User: What surface of the bacterial quercetin 2,3-dioxygenase does this 63-residue minibinder cover?

Target: MSKRYAKLGPGEGPNYDWENDHTFVKVSGQDTDGAYTLMEDNLKASFALGLHRHDTHAETFYFLEGAVDFYVDGDWHRCTPGTTMHVPPGVPHACRVADGAPARMLMIFQPSGFDGFLAELAKMTEADFADEAKMAELNARYDIVPMGPVPAHPEDRV

Starting binder: MLTEEEEYEEEKASMYRDLRRYLELRERSPGRPPSPEERRLRREIRRAPAAGAAIYFPIRLED

Folding the sequences together gives this model.
């Protein structure tokens, strides 16, 4: 008989330790009957996400450790611990760790689906990932619309 | 003359070509130290997330 709740301690749950971050699924889409996915992301010093959008789901970030420079809808924000960033559907966004230093955040995806995307991505071989058409098809199925590089940050100008 | 969208699409294609070339070279010389070309390709590929060519990067590149 399955329990009517889910508890995951630190380091528990499906997780993916990749080149730029280590992501943990803490509440799955199955746990919530599709309502949302909750994830924890441990961002390495190299972490960046280029400009993109999602047309049918919202994302909410809660920052736990370190700082993240977050671009949303034309504006840059430095997100420090305790900050919430809510990104509605259709809104372009990008981010990178601040000052090349590691960070940690929670992410809520509404509705769910992103944990399925990560699971599919984790099954891909290096050759699959190197296939642009396969990545484009996967992104399209999960409503990931790439839009460009991380935008220029005012502090990068001298 | 390319538009901004065409330039971005070319940058993405270039990053995927670099990745495929890197994997080919690495496979041909397993266990050997990386060549100068392999090291150059790794540097280019590591720029893919910030360049928007690979929003998520599900592999690990070795040093």
């Amino acid at each position: 008989m399955s329990k009517r709740y889910a508890k995951l301690g630190p380091g528990e749950g499906p997780n993916y330790d990749w080149e730029n971050d280590h992501t943990f699924v803490k509440v799955s889409g199955q746990d919530t009957d599709g309502a949302y996915t909750l994830m924890e992301d441990n961002l390495k010093a190299s972490f960046a996400l280029g400009l993109h959008r999602h047309d049918t789901h919202a994302e909410t970030f809660y920052f736990l450790e370190g700082a993240v420079d977050f671009y949303v809808d034309g504006d840059w924000h430095r997100c420090t611990p305790g900050t919430t960033m809510h990104v509605p559907p259709g809104v372009p966004h990008a981010c990178r760790v601040a000052d090349g230093a590691p960070a940690r955040m929670l992410m809520i995806f509404q509705p769910s689906g992103f944990d399925g995307f990560l699971a599919e991505l984790a099954k891909m071989t290096e050759a699959d990932f190197a296939d642009e058409a396969k990545m484009a098809e996967l992104n399209a199925r999960y409503d990931i619309v790439p839009m460009g590089p991380v935008p220029a940050h005012p502090e990068d100008r001298v | 003359m390319l538009t901004e969208e065409e330039e971005y699409e070319e940058e993405k294609a270039s990053m995927y070509r670099d990745l495929r070339r890197y994997l080919e070279l690495r496979e041909r010389s397993p266990g050997r130290p990386p060549s100068p070309e392999e090291r150059r390709l790794r540097r280019e590929i590591r720029r893919a997330p910030a360049a928007g060519a690979a929003i998520y990067f599900p592999i690990r590149l070795e040093d």

Model: It covers a patch of helices, strands and loops. The binder's first helix lies along target E126 to M135 and P146 to G148, its second meets target G50 and V150, and its tail runs past target W18, E19 and F129. Every structure and outcome here is a computational prediction, not a measurement.

User: Binder Y8, in the first helix, rests on target P146, M147 and G148, hydrogen-bonding to the G148 backbone. How would you characterise the impact of Y8T on the bound state?

Model: It is predicted to be strongly destabilised. Threonine reaches only target G148, and is probably too short to cover this strand as a ring does.

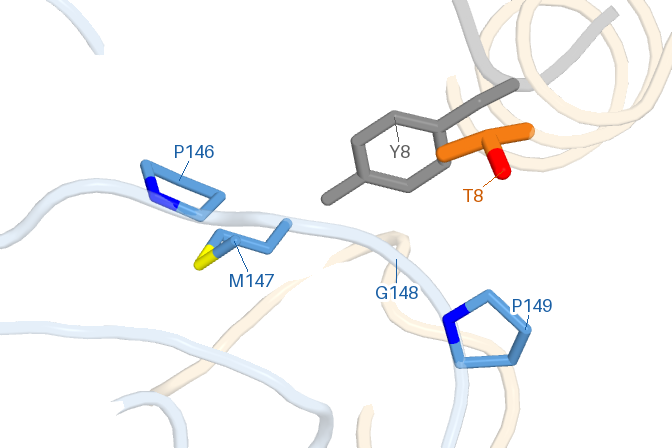
Y8T beside target P146 to P149, with the old side chain gray, the new one orange and target residues blue. Throughout, dashed lines are the polar contacts of just the one model drawn; the text follows the consensus of the predictions, so the two can differ.

User: Binder A51 grazes target G148 and P149, while I59 contacts target E126, F129 and the E19 backbone. Does Y8I+A51V+I59E improve binding?

Model: No, predicted binding is much worse, with no reliable placement of the binder. Losing the ring or bringing a carboxylate near target E126 could each contribute.

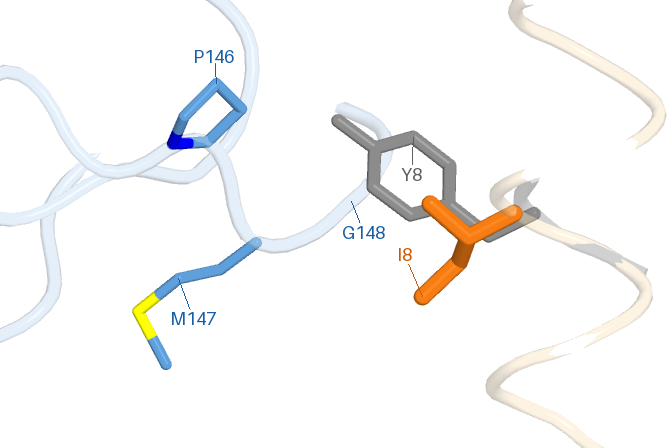
Y8I laid onto the earlier pose, beside target P146, M147 and G148.

User: Binder R28, in the first helix, has no lasting target contact. Is binding diminished in the R28A variant?

Model: No, it is predicted to be about the same. Alanine also stays clear of the target, which likely explains the tolerance. The start remains the running best.

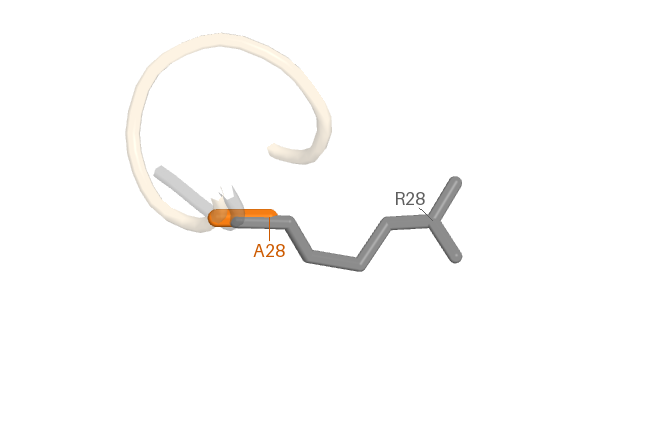
R28A, with no target residue near enough to draw.

User: Binder Y16 covers target A130 to E132 and M135. In the tail, I55 meets target G50, H52 and P146, P58 meets target W18, L121 and F129, and R60 pairs with target D17. Does Y16F+I55E+P58V+R60L bind less well than the running best?

Model: Yes, far less well in the prediction, and the pose moves. Binder F16 keeps the tyrosine's contacts, but E55 leaves target H52 and P146, V58 disengages and L60 loses the salt bridge. The tail is the likelier culprit.

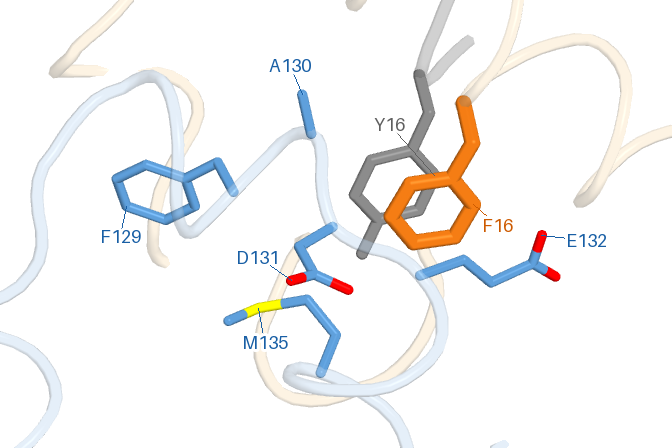
Y16F beside target F129 to E132 and M135.

User: Binder R20 and P49 hydrogen-bond to the target backbone at A130 and G50 respectively, and F57 touches target E19 and F129. What does R20Y+P49D+F57K+I59P do to the bound state?

Model: It is predicted to be greatly destabilised, and no dependable pose emerges. Proline cannot donate a backbone hydrogen bond and lysine suits a nonpolar contact poorly, but neither effect is isolated.

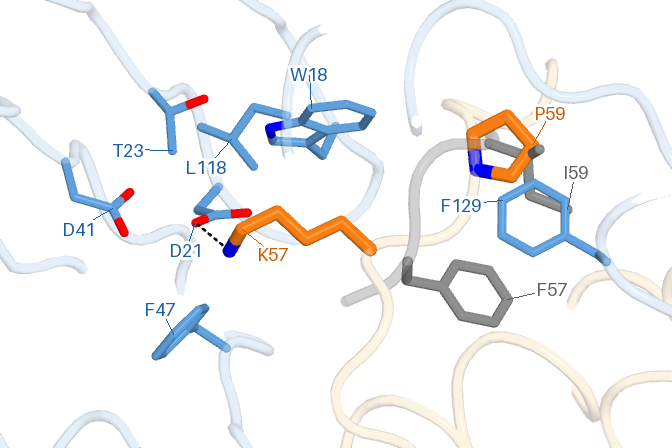
F57K and I59P with target W18, D21, F47 and F129 among the residues drawn.

User: Does F57H alone, at that contact with target E19 and F129, improve binding?

Model: No, it makes predicted binding much worse. Histidine keeps both neighbours and adds a backbone hydrogen bond to target E19, so the local contacts do not explain the drop. Its polarity may be unwelcome beside target F129.

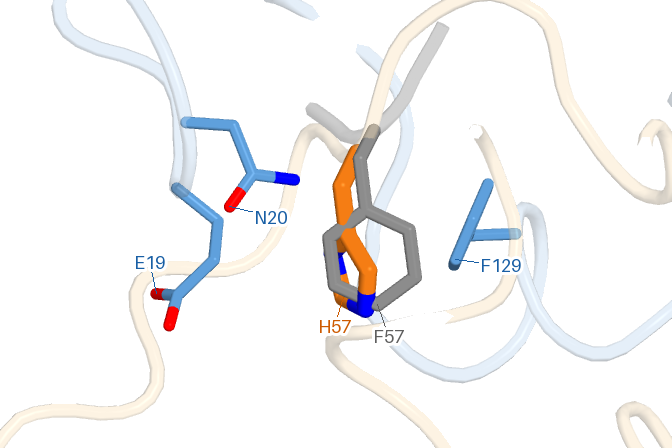
F57H beside target E19, N20 and F129.

User: Binder M15, in the first helix, makes no consistent target contact. Is binding diminished in the M15F variant?

Model: No; it is predicted to be enhanced. The ring reaches target F129, plausibly burying more nonpolar surface. M15F is carried forward in the running best.

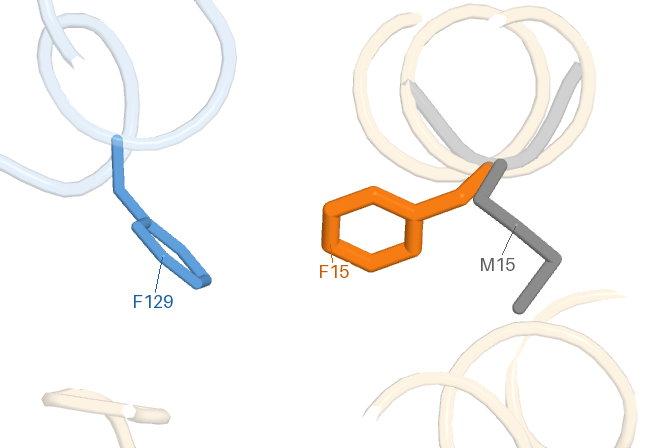
M15F beside target F129.

User: Binder Y16 and R20 share target A130, P49 bonds to target G50, and F57 adjoins target F129. Does Y16K+R20M+P49N+F57L bind less well than the running best?

Model: Yes, far less well by prediction, with no trustworthy pose. Removing the broad tyrosine face and the arginine's hydrogen bond may loosen the first helix, though the causes cannot be separated.

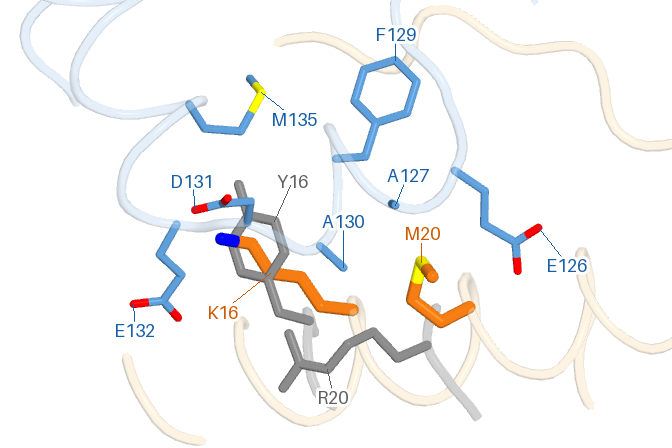
Y16K and R20M near target E126, A127, F129 to E132 and M135.

User: Binder P58 nestles among target W18, L121 and F129. How does P58A affect the bound state?

Model: The modelled bound state is strongly destabilised. Alanine loses target W18, the pose shifts, and binder F15 leaves target F129. Proline probably both fills this hollow and stiffens the tail.

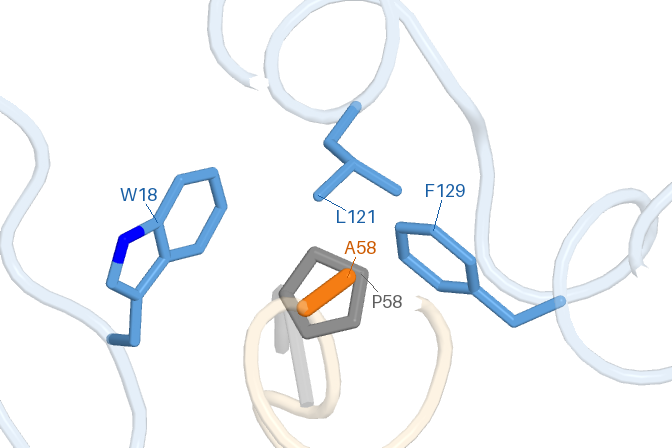
P58A beside target W18, L121 and F129.

User: Binder Y8 lies on target P146 to G148, P49 bonds to target G50, and F15 and I59 touch target F129. Does Y8F+F15W+P49L+I59V improve binding?

Model: No, predicted binding is worse. Binder F8 preserves the strand contacts, but W15 and V59 both miss target F129, and position 49 loses its backbone bond. Uncovering target F129 may be the cost.

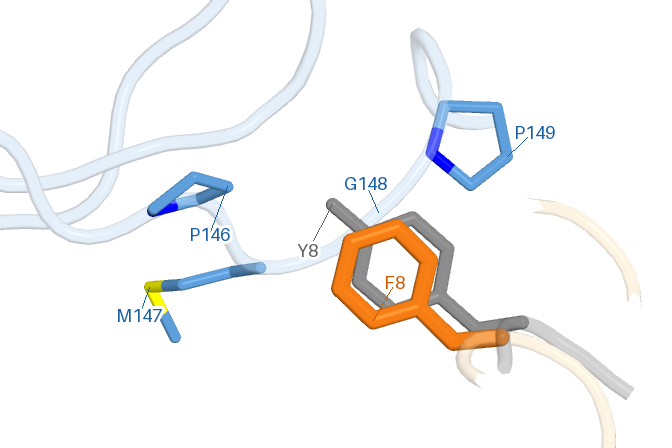
Y8F beside target P146 to P149.

User: Binder Y16 spans target A130 to E132 and M135, and R60 pairs with target D17. In the second helix, P49 bonds to target G50 and A51 skims target P149. Is binding diminished in Y16A+P49Y+A51S+R60E?

Model: Yes, the predicted loss is large. Binder A16 keeps only target E132, and E60 sets a negative charge beside target D17. These changes likely outweigh new hydrogen bonds from binder Y49 and S51 to target A48 and V150.

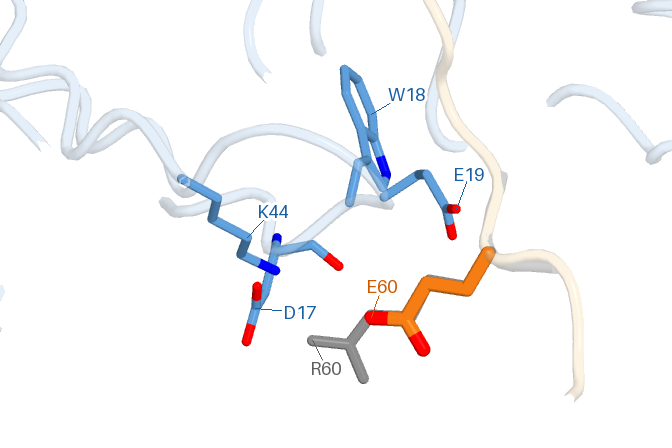
R60E beside target D17, W18, E19 and K44.

User: Binder L19 touches target F129 and A130, near F57, while Y8 covers the target strand. Does Y8I+L19F+F57W bind less well than the running best?

Model: Yes, it is expected to bind far less well. Binder I8 reaches only target G148, echoing Y8T. The larger rings keep their positions' contacts, but binder F15 loses target F129, perhaps through crowding.

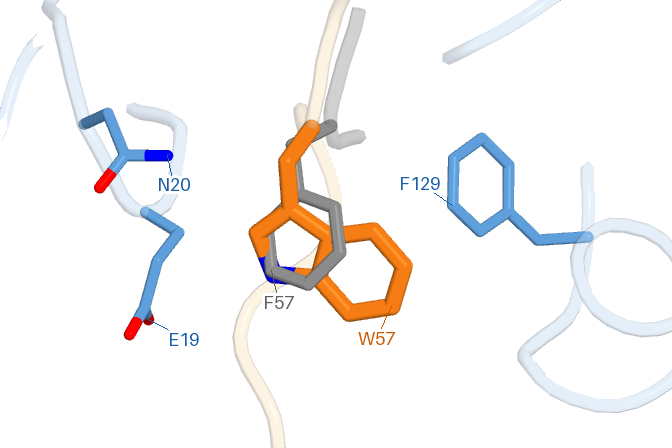
F57W beside target E19, N20 and F129.

User: Binder L23 touches target E126, and Y56 sits among target L49, F114, F117 and I144. Y16 and P58 keep their usual partners. What is the impact of Y16F+L23I+Y56F+P58D on the bound state?

Model: It is predicted to be severely destabilised, and the binder's position becomes uncertain. Aspartate in the proline's nonpolar hollow is a reasonable suspect given P58A, but the other substitutions are not cleared.

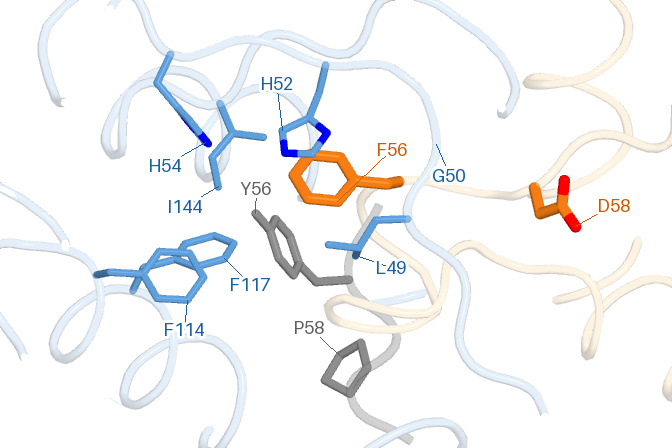
Y56F and P58D laid onto the earlier pose, near target L49, H52, F114, F117 and I144.

User: Binder R60 lies against target W18 and forms a salt bridge with target D17. Does R60K improve binding?

Model: No, the prediction is roughly neutral. Lysine retains both interactions, suggesting that either long, positive side chain serves. The running best keeps arginine.

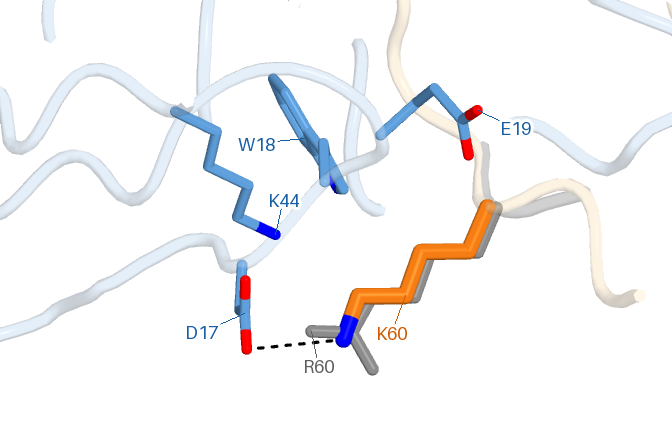
R60K beside target D17, W18, E19 and K44.

User: Binder E24 has no stable target contact, I55 touches target G50, H52 and P146, and R60 pairs with target D17. Is binding diminished in E24A+I55F+R60K?

Model: No; predicted binding is enhanced, and all three substitutions join the running best. Binder F55 additionally reaches target L49 and I144, K60 keeps the salt bridge, and A24 stays clear. Fuller nonpolar packing at 55 is a plausible reason, although I55F is not isolated.

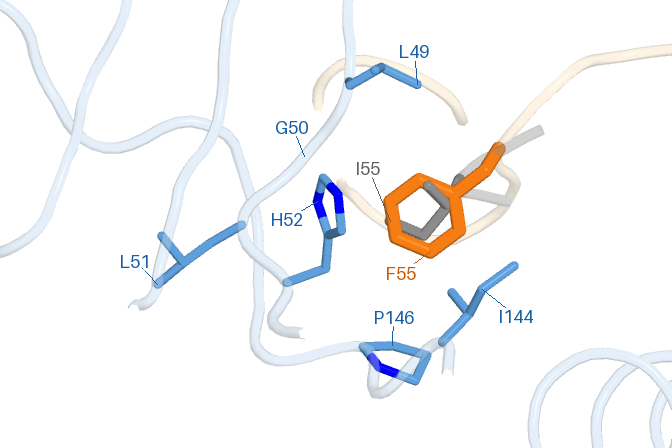
I55F beside target L49 to H52, I144 and P146.

User: Binder Y8 still covers the target strand, P58 fills its hollow, and K60 pairs with target D17. Does Y8F+P58I+K60Y bind less well than the running best?

Model: Yes, much less well as modelled, with a displaced pose. Binder F8 keeps its contacts, but I58 loses target W18 and Y60 gives up the salt bridge, which again points toward the tail.

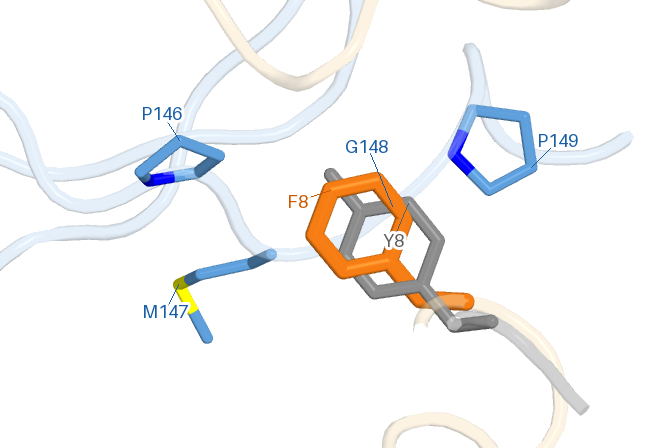
Y8F beside target P146, M147, G148 and P149.

User: Binder E11 and A48, in the first and second helices, lack lasting target contacts. Binder P49 meets target A48 and G50, and F57 meets target E19 and F129. How would you characterise the bound state with E11M+A48L+P49R+F57V?

Model: It is predicted to be stabilised, so this becomes the running best. Binder M11 reaches target P149, R49 lies against target E19, V57 retains target F129, and L48 stays clear. Added nonpolar contact and positive charge near a glutamate may help, but no single substitution can take the credit. Position 57 apparently can do without a ring.

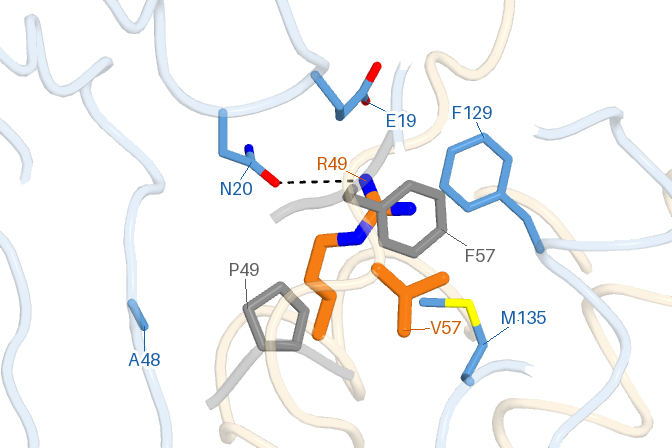
P49R and F57V with target E19, N20, A48, F129 and M135.

User: Binder Y8 now spans target P146 to P149, E9 sits near the like-charged target E132, and F55 contacts target L49, H52, I144 and P146. Does Y8E+E9Q+F55V improve binding?

Model: No, it makes predicted binding worse. Binder Q9 removes the like-charge pairing, but E8 loses target P146 and M147, and V55 loses target L49 and I144. The lost packing probably outweighs any electrostatic relief.

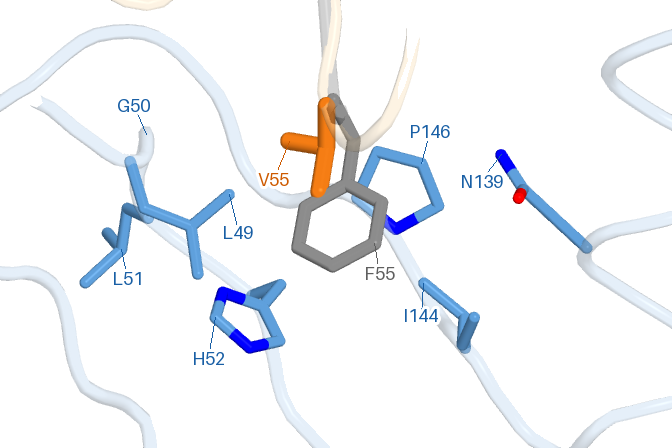
F55V beside target L49 to H52, N139, I144 and P146.

User: Which design is best overall?

Model: The one carrying E11M+M15F+E24A+A48L+P49R+I55F+F57V+R60K. It is predicted to bind far better than the start, with a confidently modelled interface.

Final binder: MLTEEEEYEEMKASFYRDLRRYLALRERSPGRPPSPEERRLRREIRRLRAAGAAFYVPIKLED

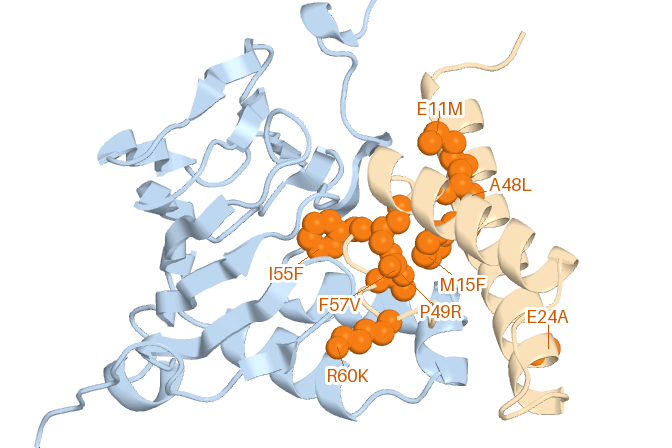
The final complex, with the target pale blue, the binder pale orange and side chains that differ from the start as orange spheres.

User: What does this target want from a binder?

Model: In the binder's first helix, the predictions favor tyrosine at 8, across target P146 to P149, and at 16, over target A130 to M135. Phenylalanine can keep those contacts, but appears only in poorer combinations. Binder M11 adds contact with target P149. Phenylalanine at 15 helps when introduced, though its contact with target F129 does not persist in the final model.

In the tail, they favor a large nonpolar residue at 55 against target L49, H52, I144 and P146, and proline at 58 among target W18, L121 and F129. Binder Y56 stays beside target F117 and hydrogen-bonds to target W18 and D21, but is never varied alone. Nonpolar residues at 57 and 59 cover target F129, and arginine or lysine at 60 pairs with target D17. From the second helix, binder R46 and R49 meet target E19.

The predictions disfavor small side chains at 8, histidine at 57 and replacing proline at 58. Acidic residues from 55 to 60 also look unfavorable, though that evidence comes only from combined substitutions.